Biochemist: We have a bacterial AsnC family transcriptional regulator and a nanobody designed against it.

Target: MAQWTFLTNHAHVLMCVAENPNVRLRDVALQVGITERAAQRIVTELEEAGYLEREREGRRNSYRLHTAMPLRHPLDINHRVGELLAIFARPSEGTVAASTDE

Starting nanobody: EVQLVESGGGTVQPGGSLRLSCEVSGTTSNIDGMGWDRQAPGKQRELVATILSNGRIYYADSVKGRFAISRDKDKNTVYLEMNNLKPEDTAVYYCDVTRDLGGGGLFSLSWGQGTQVTVSS

Structure prediction before any mutation:
Amino acid sequence: MAQWTFLTNHAHVLMCVAENPNVRLRDVALQVGITERAAQRIVTELEEAGYLEREREGRRNSYRLHTAMPLRHPLDINHRVGELLAIFARPSEGTVAASTDE
Amino acid sequence: EVQLVESGGGTVQPGGSLRLSCEVSGTTSNIDGMGWDRQAPGKQRELVATILSNGRIYYADSVKGRFAISRDKDKNTVYLEMNNLKPEDTAVYYCDVTRDLGGGGLFSLSWGQGTQVTVSS
Repeated sequence: MAQWTFLTNHAHVLMCVAENPNVRLRDVALQVGITERAAQRIVTELEEAGYLEREREGRRNSYRLHTAMPLRHPLDINHRVGELLAIFARPSEGTVAASTDE
Repeated sequence: EVQLVESGGGTVQPGGSLRLSCEVSGTTSNIDGMGWDRQAPGKQRELVATILSNGRIYYADSVKGRFAISRDKDKNTVYLEMNNLKPEDTAVYYCDVTRDLGGGGLFSLSWGQGTQVTVSS
């Protein structure tokens, strides 16, 4: 693996959750390439900051993303999480970035 | 599809106050967030404030402590109370709505035509 990547592991965790709202933390950790403890910490940080909510349903978590929340860095702050995730979520159909609805 | 109608803009002196309103109609059952953007001439659009469907609120640092966002829980109306206005708050203010289009991080962001706020002596 390269020494650095363009996205942080917080962004990678959001991508895993966006793809599967019922994903197990173990699978998040494997996909991101981090320990399960690190994945738990990131999910907790995202939840505390308002980017996701988790609800336990039986033995599994169910996640709800808040794509309306802004990105955090001053260079990115005027864009929302949904705009970031849309880069990776759409194969070629009907999903929209902010400007296409107006 | 949603329709957004902003109101409440105008001209005020520095230190003054304005209250913006935005009425949202159409397909509203999947709203995740409502908020306000602004754009001054020659500048990038700036996210000003967002209120999520769960009640969580975000403010840009530039307006924190001076602006207050709220919503009418019985209607899809969002408000922005702007206090202690400064010349740098002069901009067109756009209401925005984020809708959750189902899993995979799919979303829609819509905004209205805007309402002018001018802060000048």

How does the design sit?

Structural biologist: Every structure and binding outcome here is computed, and none is measured. Numbering runs sequentially along each chain, without an antibody scheme. The binder's CDR1 and CDR2 meet the target stretch from Arg64 to Pro70, with binder Asp32 forming a salt bridge to Arg64. In CDR3, Asp96 pairs with target Arg80, and Phe107 lies against target Thr67, Gly82 and Glu83. Framework Leu47 reaches target Pro70 and Asn78.

Biochemist: Is the binder predicted to be weaker or stronger with L52V?

Structural biologist: Stronger. In CDR2, Leu52 rests against target His66 and Met69; valine keeps both and adds Ala68. Binder Asp32 also settles against His66 and Ala68, so the shorter side chain may let the surfaces fit more closely. This becomes the working design.

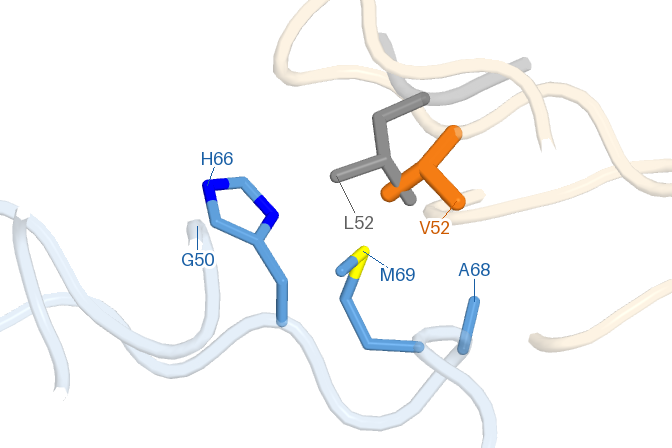
L52V beside target His66, Ala68 and Met69, with the old side chain gray, the new one orange and target residues blue. Each close-up shows one of several predicted models, with close polar atoms joined by dashes; a bond that most other predictions lack is treated as absent in the text.

Biochemist: Do D96A, G104S and S108Y together cost us any binding?

Structural biologist: No cost; predicted binding holds, and the working design stays. Ala96 gives up the salt bridge to target Arg80, but binder Asp37 forms one, perhaps compensating. Ser104 loses glycine's backbone hydrogen bond to target Ala18, and Tyr108 only grazes target Thr95.

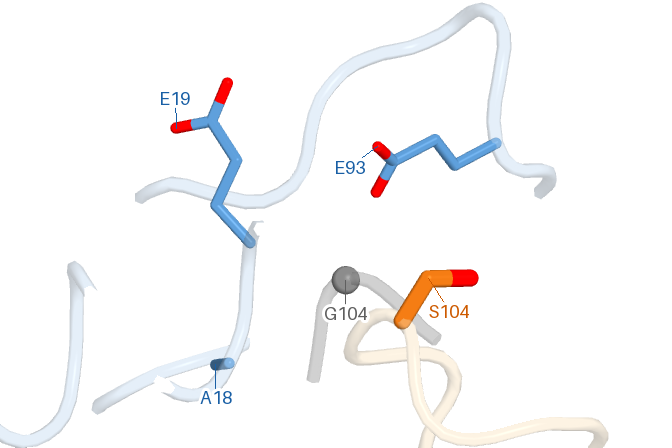
G104S with target Ala18, Glu19 and Glu93.

Biochemist: Would you keep or drop the mutant with D32H, L101M and G105D?

Structural biologist: Drop it; predicted binding suffers badly, and no reliable pose emerges. Histidine removes the negative charge that binder Asp32 offers target Arg64, and may disturb its hydrogen bonds to target His66, Thr67 and Ala68. But Gly105, whose backbone bonds to target Ala18, changes too, as does the peripheral Leu101, so the cause is unresolved.

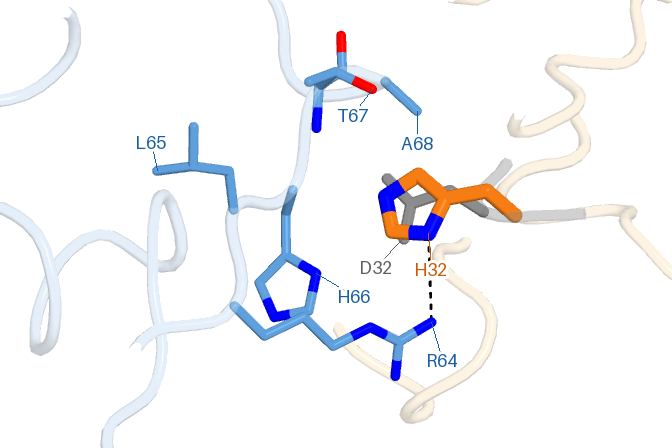
D32H with target residues Arg64 through Ala68.

Biochemist: Does G33L with F107T favour or disfavour binding?

Structural biologist: The pair strongly disfavours it in the prediction, leaving the placement uncertain. Binder Gly33 skims target Ala68, where leucine may not fit. Threonine also removes the Phe107 ring that covers target Thr67, Gly82, Glu83 and Ala86. Either could be responsible.

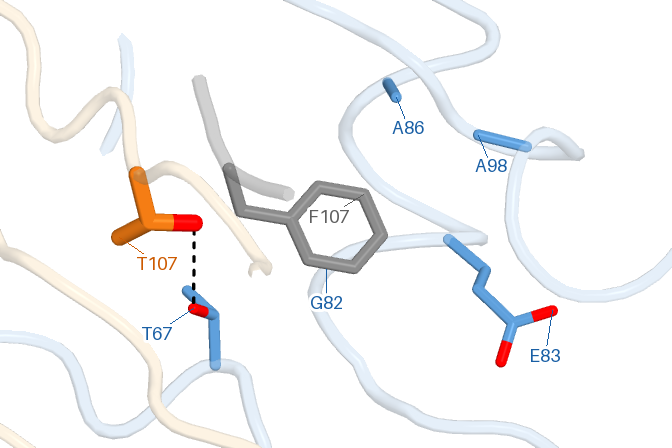
F107T with target Thr67, Gly82, Glu83, Ala86 and Ala98.

Biochemist: Choose a label for T98Y with G104S: beneficial, detrimental or neutral.

Structural biologist: Neutral, as predicted, so neither is carried forward. Binder Thr98 lies against target Ala68; tyrosine keeps that, reaches Arg80 and hydrogen-bonds to Thr67. Ser104 still touches target Ala18 but loses the backbone bond. The broader contact brings no net gain.

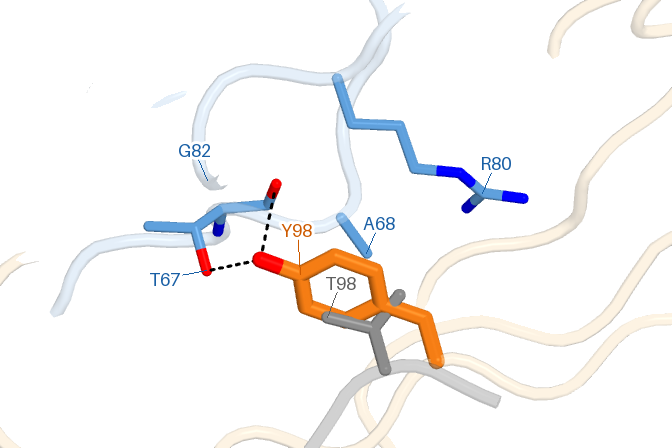
T98Y with target Thr67, Ala68, Arg80 and Gly82.

Biochemist: Weaker or stronger with S53G and L106F?

Structural biologist: Weaker, by prediction. Glycine removes the hydrogen bond from binder Ser53 to target Arg64, and binder Asp32 and Val52 slip off target Ala68. Phe106 covers target Ala89 through Pro91, a loop that leucine only brushes, but this apparently cannot offset the losses.

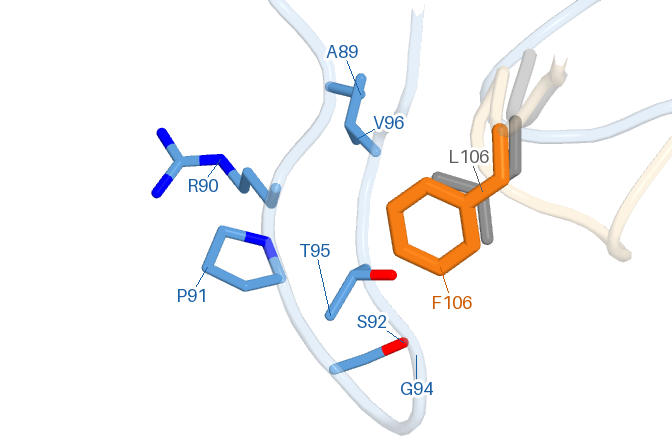
L106F with target Ala89, Arg90, Pro91 and Thr95.

Biochemist: Is there a binding cost to R56Q, F107P and L109I?

Structural biologist: No, the mutant gains predicted binding and becomes the working design. Binder Arg56 hydrogen-bonds to the backbone of target Glu48 and Ala49; the shorter, uncharged glutamine bonds to Gly50 instead. Pro107 retains target Thr67, Gly82 and Ala86 and may stiffen CDR3, while Ile109 keeps leucine's contacts with target Arg80 and Glu83. The pose shifts, bringing binder Asp37 and Leu47 onto Arg80. No single substitution can take the credit.

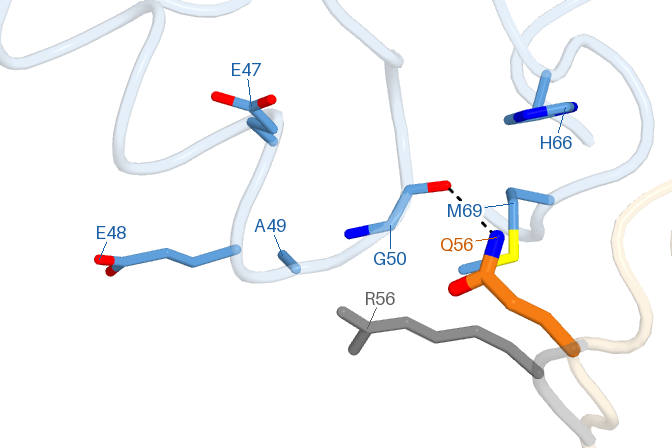
R56Q with target Glu48, Ala49, Gly50 and Met69.

Biochemist: Keep or drop D32S, L106P and P107I?

Structural biologist: Drop them; predicted binding falls sharply, with no dependable pose. Serine cannot supply binder Asp32's salt bridge to target Arg64. Moving the proline from 107 to 106 could also reshape CDR3 where it meets target Ala86 and Ala89.

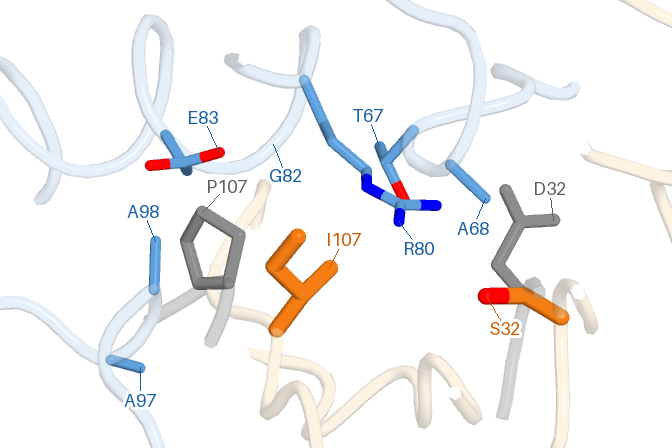
P107I and D32S with target Thr67, Ala68, Gly82 and Glu83.

Biochemist: Comment on whether D96S with R99N favours binding.

Structural biologist: It favours binding in the model, and both enter the working design. Ser96 swaps a salt bridge to target Arg80 for a hydrogen bond, while Asn99 loses arginine's backbone bond to target Thr67. The gains lie elsewhere: binder Thr50 bonds to the target's Ala68 backbone, and binder Pro107 reaches target Leu85. With binder Asp37 already paired to Arg80, an acid at 96 may be unnecessary.

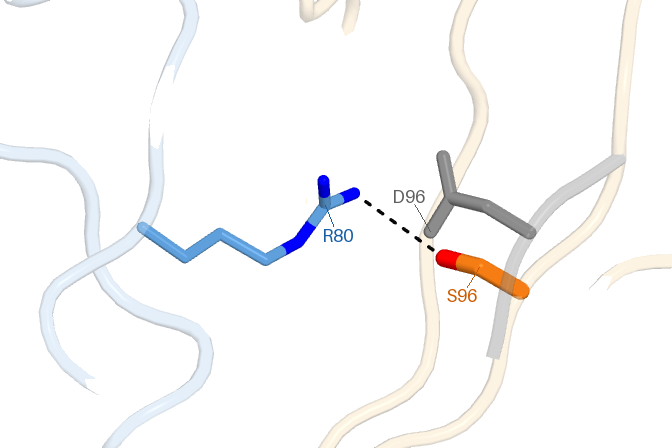
D96S with target Arg80.

Biochemist: Is S96Y with P107F beneficial, detrimental or neutral?

Structural biologist: Predicted to be severely detrimental. Tyr96 leans on target Arg80 without serine's hydrogen bond, and Phe107 sits on target Gly82 and Glu83 instead of Leu85 and Ala86. The pose shifts, and framework Arg45 loses its links to target Asn78 and Glu83. The added bulk may unseat the binder.

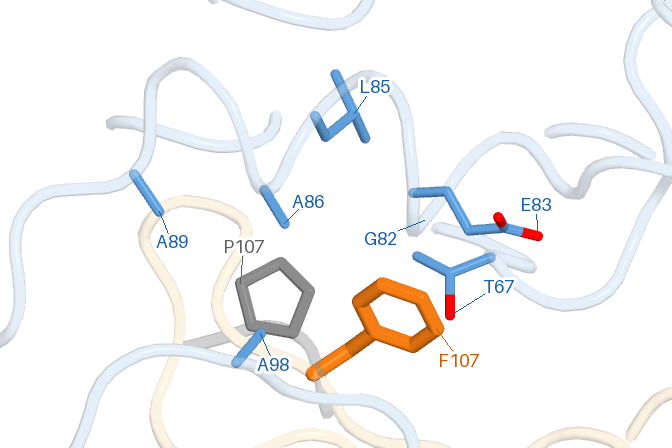
P107F with target Gly82, Glu83, Leu85 and Ala86.

Biochemist: Weaker or stronger with N99T alone?

Structural biologist: Weaker, the prediction says. Binder Asn99 hardly meets target Thr67, and threonine makes no lasting contact, so direct contacts explain little. Binder Thr50 and Gln56 lose their bonds to the target backbone, and Pro107 leaves target Leu85. Perhaps the branched side chain alters the shape of CDR3.

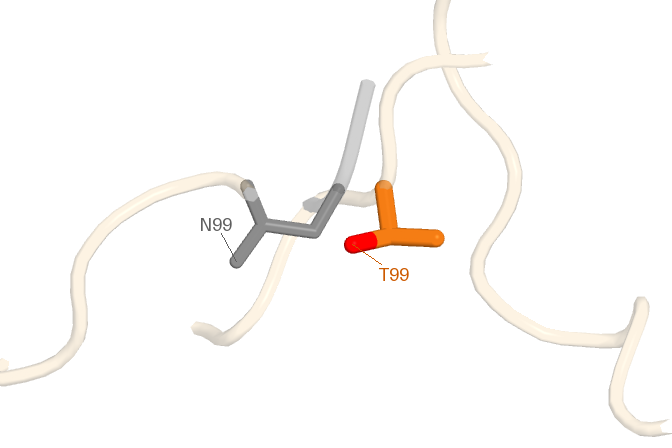
N99T, with no target residue near enough to be drawn.

Biochemist: Do T50H, D100N and L101W cost us anything?

Structural biologist: No cost; computed binding holds, and the working design stands. His50 trades target Ala68 and Met69 for Arg80. Asn100 gives up a salt bridge to target Arg64 but hydrogen-bonds to Leu65 and Thr67. Trp101 extends leucine's contact with target Ala18 and Thr67 to Leu85 and Ala89. Binder Asp32 also loses its salt bridge, so gains and losses may cancel.

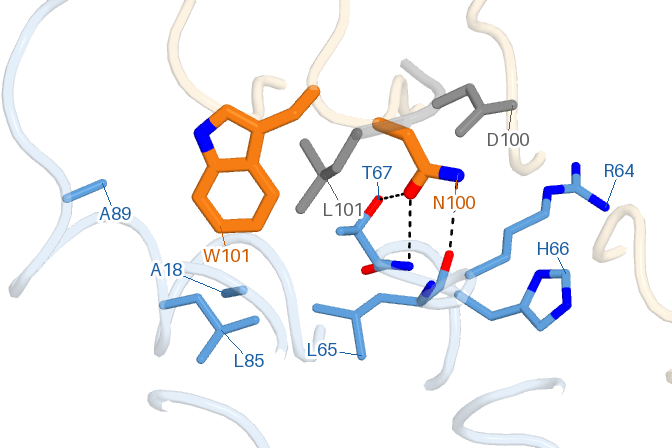
L101W and D100N with target Ala18, Arg64, Leu65, Thr67, Leu85 and Ala89.

Biochemist: Would you keep G35Y with D100F?

Structural biologist: Drop it; modelled binding suffers greatly. Tyr35 reaches target Ala68 and Arg80 from a position that had no side chain, and Phe100 lies against target Arg64 and His66. The pose moves, and Arg64 loses its salt bridges to binder positions 32 and 100. The preceding mutant tolerates that loss, so I suspect the bulky rings.

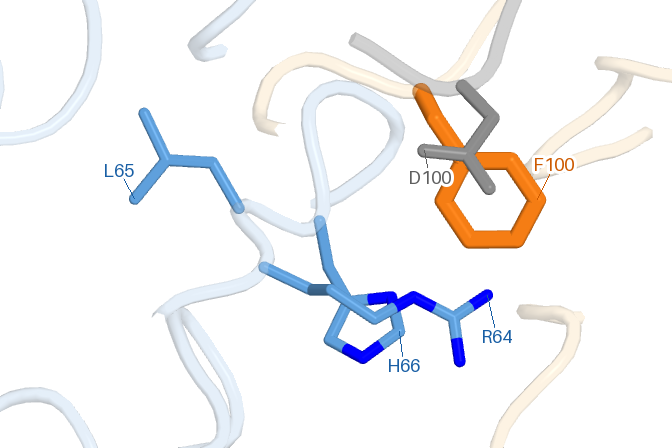
D100F with target Arg64, Leu65 and His66.

Biochemist: Do D32N, Y58L and L106Y favour or disfavour binding?

Structural biologist: They are predicted to disfavour it. Asn32 hydrogen-bonds to the target backbone at Leu65, Thr67 and Ala68, but neither it nor binder Asp100 pairs with target Arg64. Leu58 keeps target Pro70 and gains Met69, yet loses tyrosine's reach to Ile77. Tyr106 adds a hydrogen bond to target Glu19. The lost charge pairing or the lost ring at 58 could contribute.

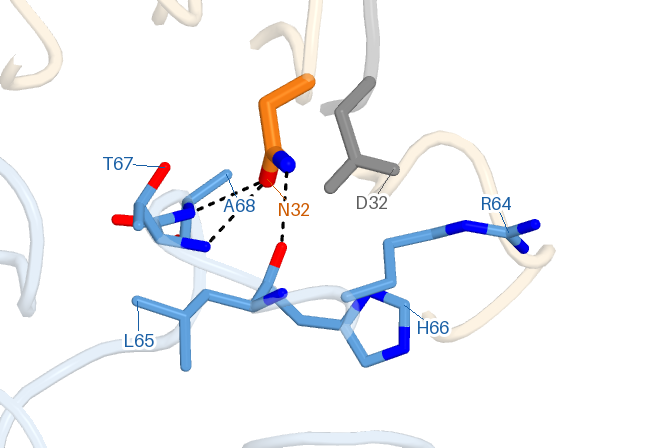
D32N with target residues Arg64 through Ala68.

Biochemist: Which label fits G33V: beneficial, detrimental or neutral?

Structural biologist: Heavily detrimental in the prediction, with no credible pose. This substitution stands alone, and it echoes the mutant carrying leucine here. Binder Gly33 probably leaves room for target Ala68, or allows a CDR1 backbone shape that these larger residues resist.

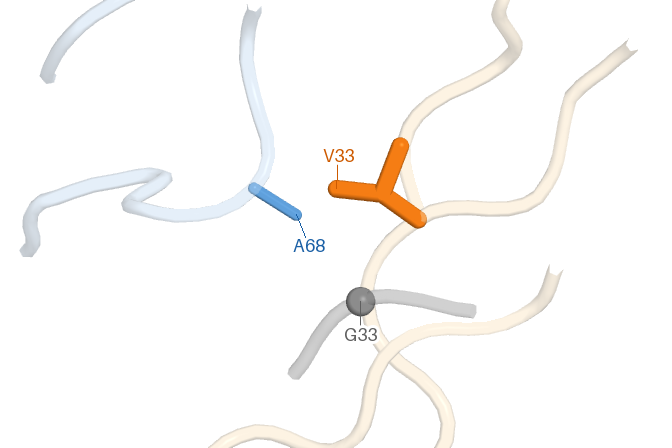
G33V with target Ala68.

Biochemist: Weaker or stronger with T98S and L101I?

Structural biologist: Neither, as modelled, so we leave them out. Ser98 still meets target Ala68, and Ile101 keeps leucine's contacts with target Ala18 and Thr67. These conservative substitutions seem to fill much the same space.

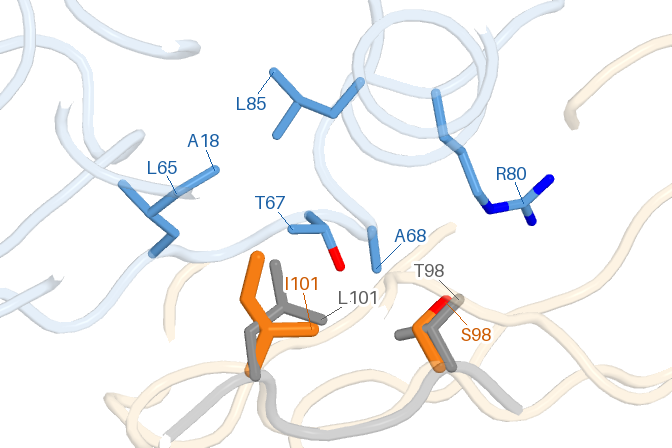
L101I and T98S with target Ala18, Thr67 and Ala68.

Biochemist: Does S96N cost any binding?

Structural biologist: No, predicted binding holds, though Ser96 stays in the working design. Asparagine also hydrogen-bonds to target Arg80, suggesting that either small polar side chain serves. Binder Thr50 and Gln56 lose their bonds to the target backbone without an evident penalty.

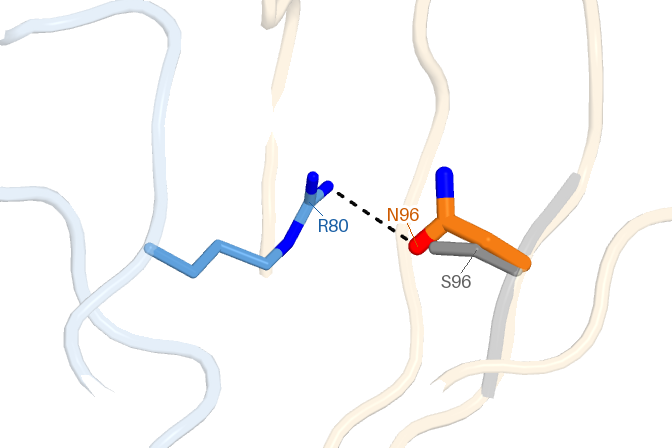
S96N with target Arg80.

Biochemist: Keep or drop Q56M?

Structural biologist: Either way; predicted binding hardly shifts, so glutamine remains. Methionine cannot make its hydrogen bond to the target's Gly50 backbone, but it rests against Gly50 and Met69. Nonpolar contact seems an adequate replacement here.

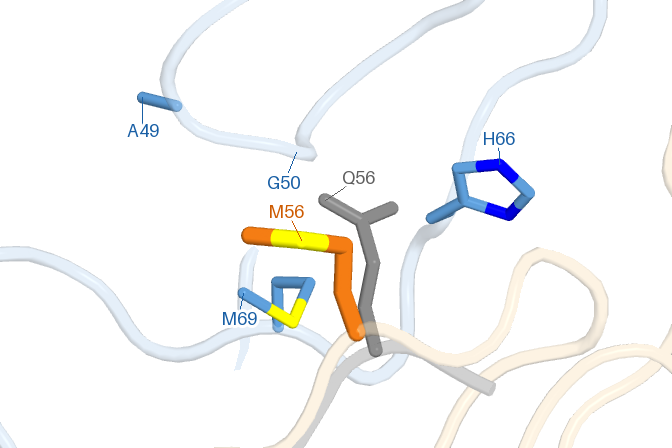
Q56M with target Ala49, Gly50, His66 and Met69.

Biochemist: Does N54L favour or disfavour binding?

Structural biologist: It disfavours predicted binding. Binder Asn54 hydrogen-bonds to target Glu53 and His66. Leucine is similar in size and still touches Glu53, but makes neither bond, which probably leaves those polar groups poorly satisfied.

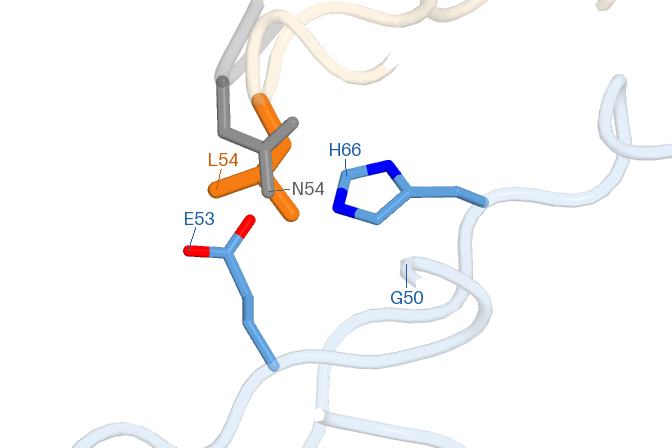
N54L with target Gly50, Glu53 and His66.

Biochemist: Which design comes out best overall?

Structural biologist: The working design carrying L52V, R56Q, D96S, R99N, F107P and L109I. It is predicted to bind far better than the start, with moderate confidence in its interface.

Final sequence: EVQLVESGGGTVQPGGSLRLSCEVSGTTSNIDGMGWDRQAPGKQRELVATIVSNGQIYYADSVKGRFAISRDKDKNTVYLEMNNLKPEDTAVYYCSVTNDLGGGGLPSISWGQGTQVTVSS

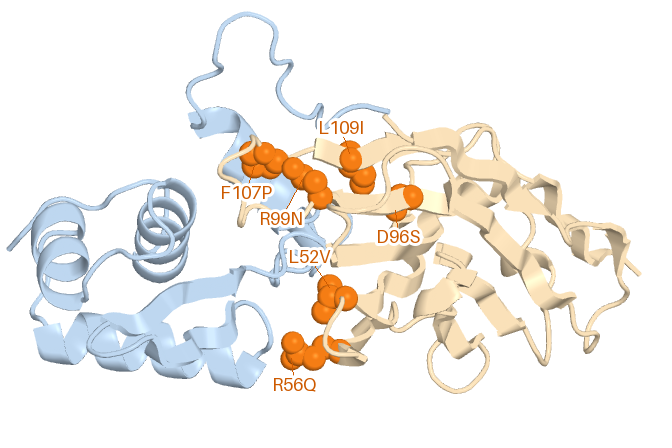
The final complex, with the target pale blue, the binder pale orange and the side chains that differ from the start as orange spheres.

Biochemist: What does this target want from a binder?

Structural biologist: Around target Glu53, Arg64 and His66, the predictions favour polar partners: binder Asp32, Ser53, Asn54 and Asp100. The clearest evidence is for Asn54. Every mutant replacing Asp32 fares worse, though always alongside other substitutions. Beside target Ala68 and Met69, they favour a compact valine at binder position 52 and glycine at 33, while Tyr58 covers target Pro70 and Ile77.

Target Arg80 is served by the binder's acidic Asp37, a small polar residue at 96, and nonpolar Leu47 and Ile109. In the best model, binder Pro107 rests on target Leu85 and Ala86, and Asn99 is preferred to threonine despite making little contact. Binder positions 56, 98 and 101 look more forgiving.

The predictions argue against valine or leucine at binder position 33, leucine at 54, and the aromatic pairs tried at 35 and 100 or 96 and 107. Extra contact from a large side chain is not enough by itself: the favoured designs mostly use smaller residues and preserve polar partners for the target's charged groups.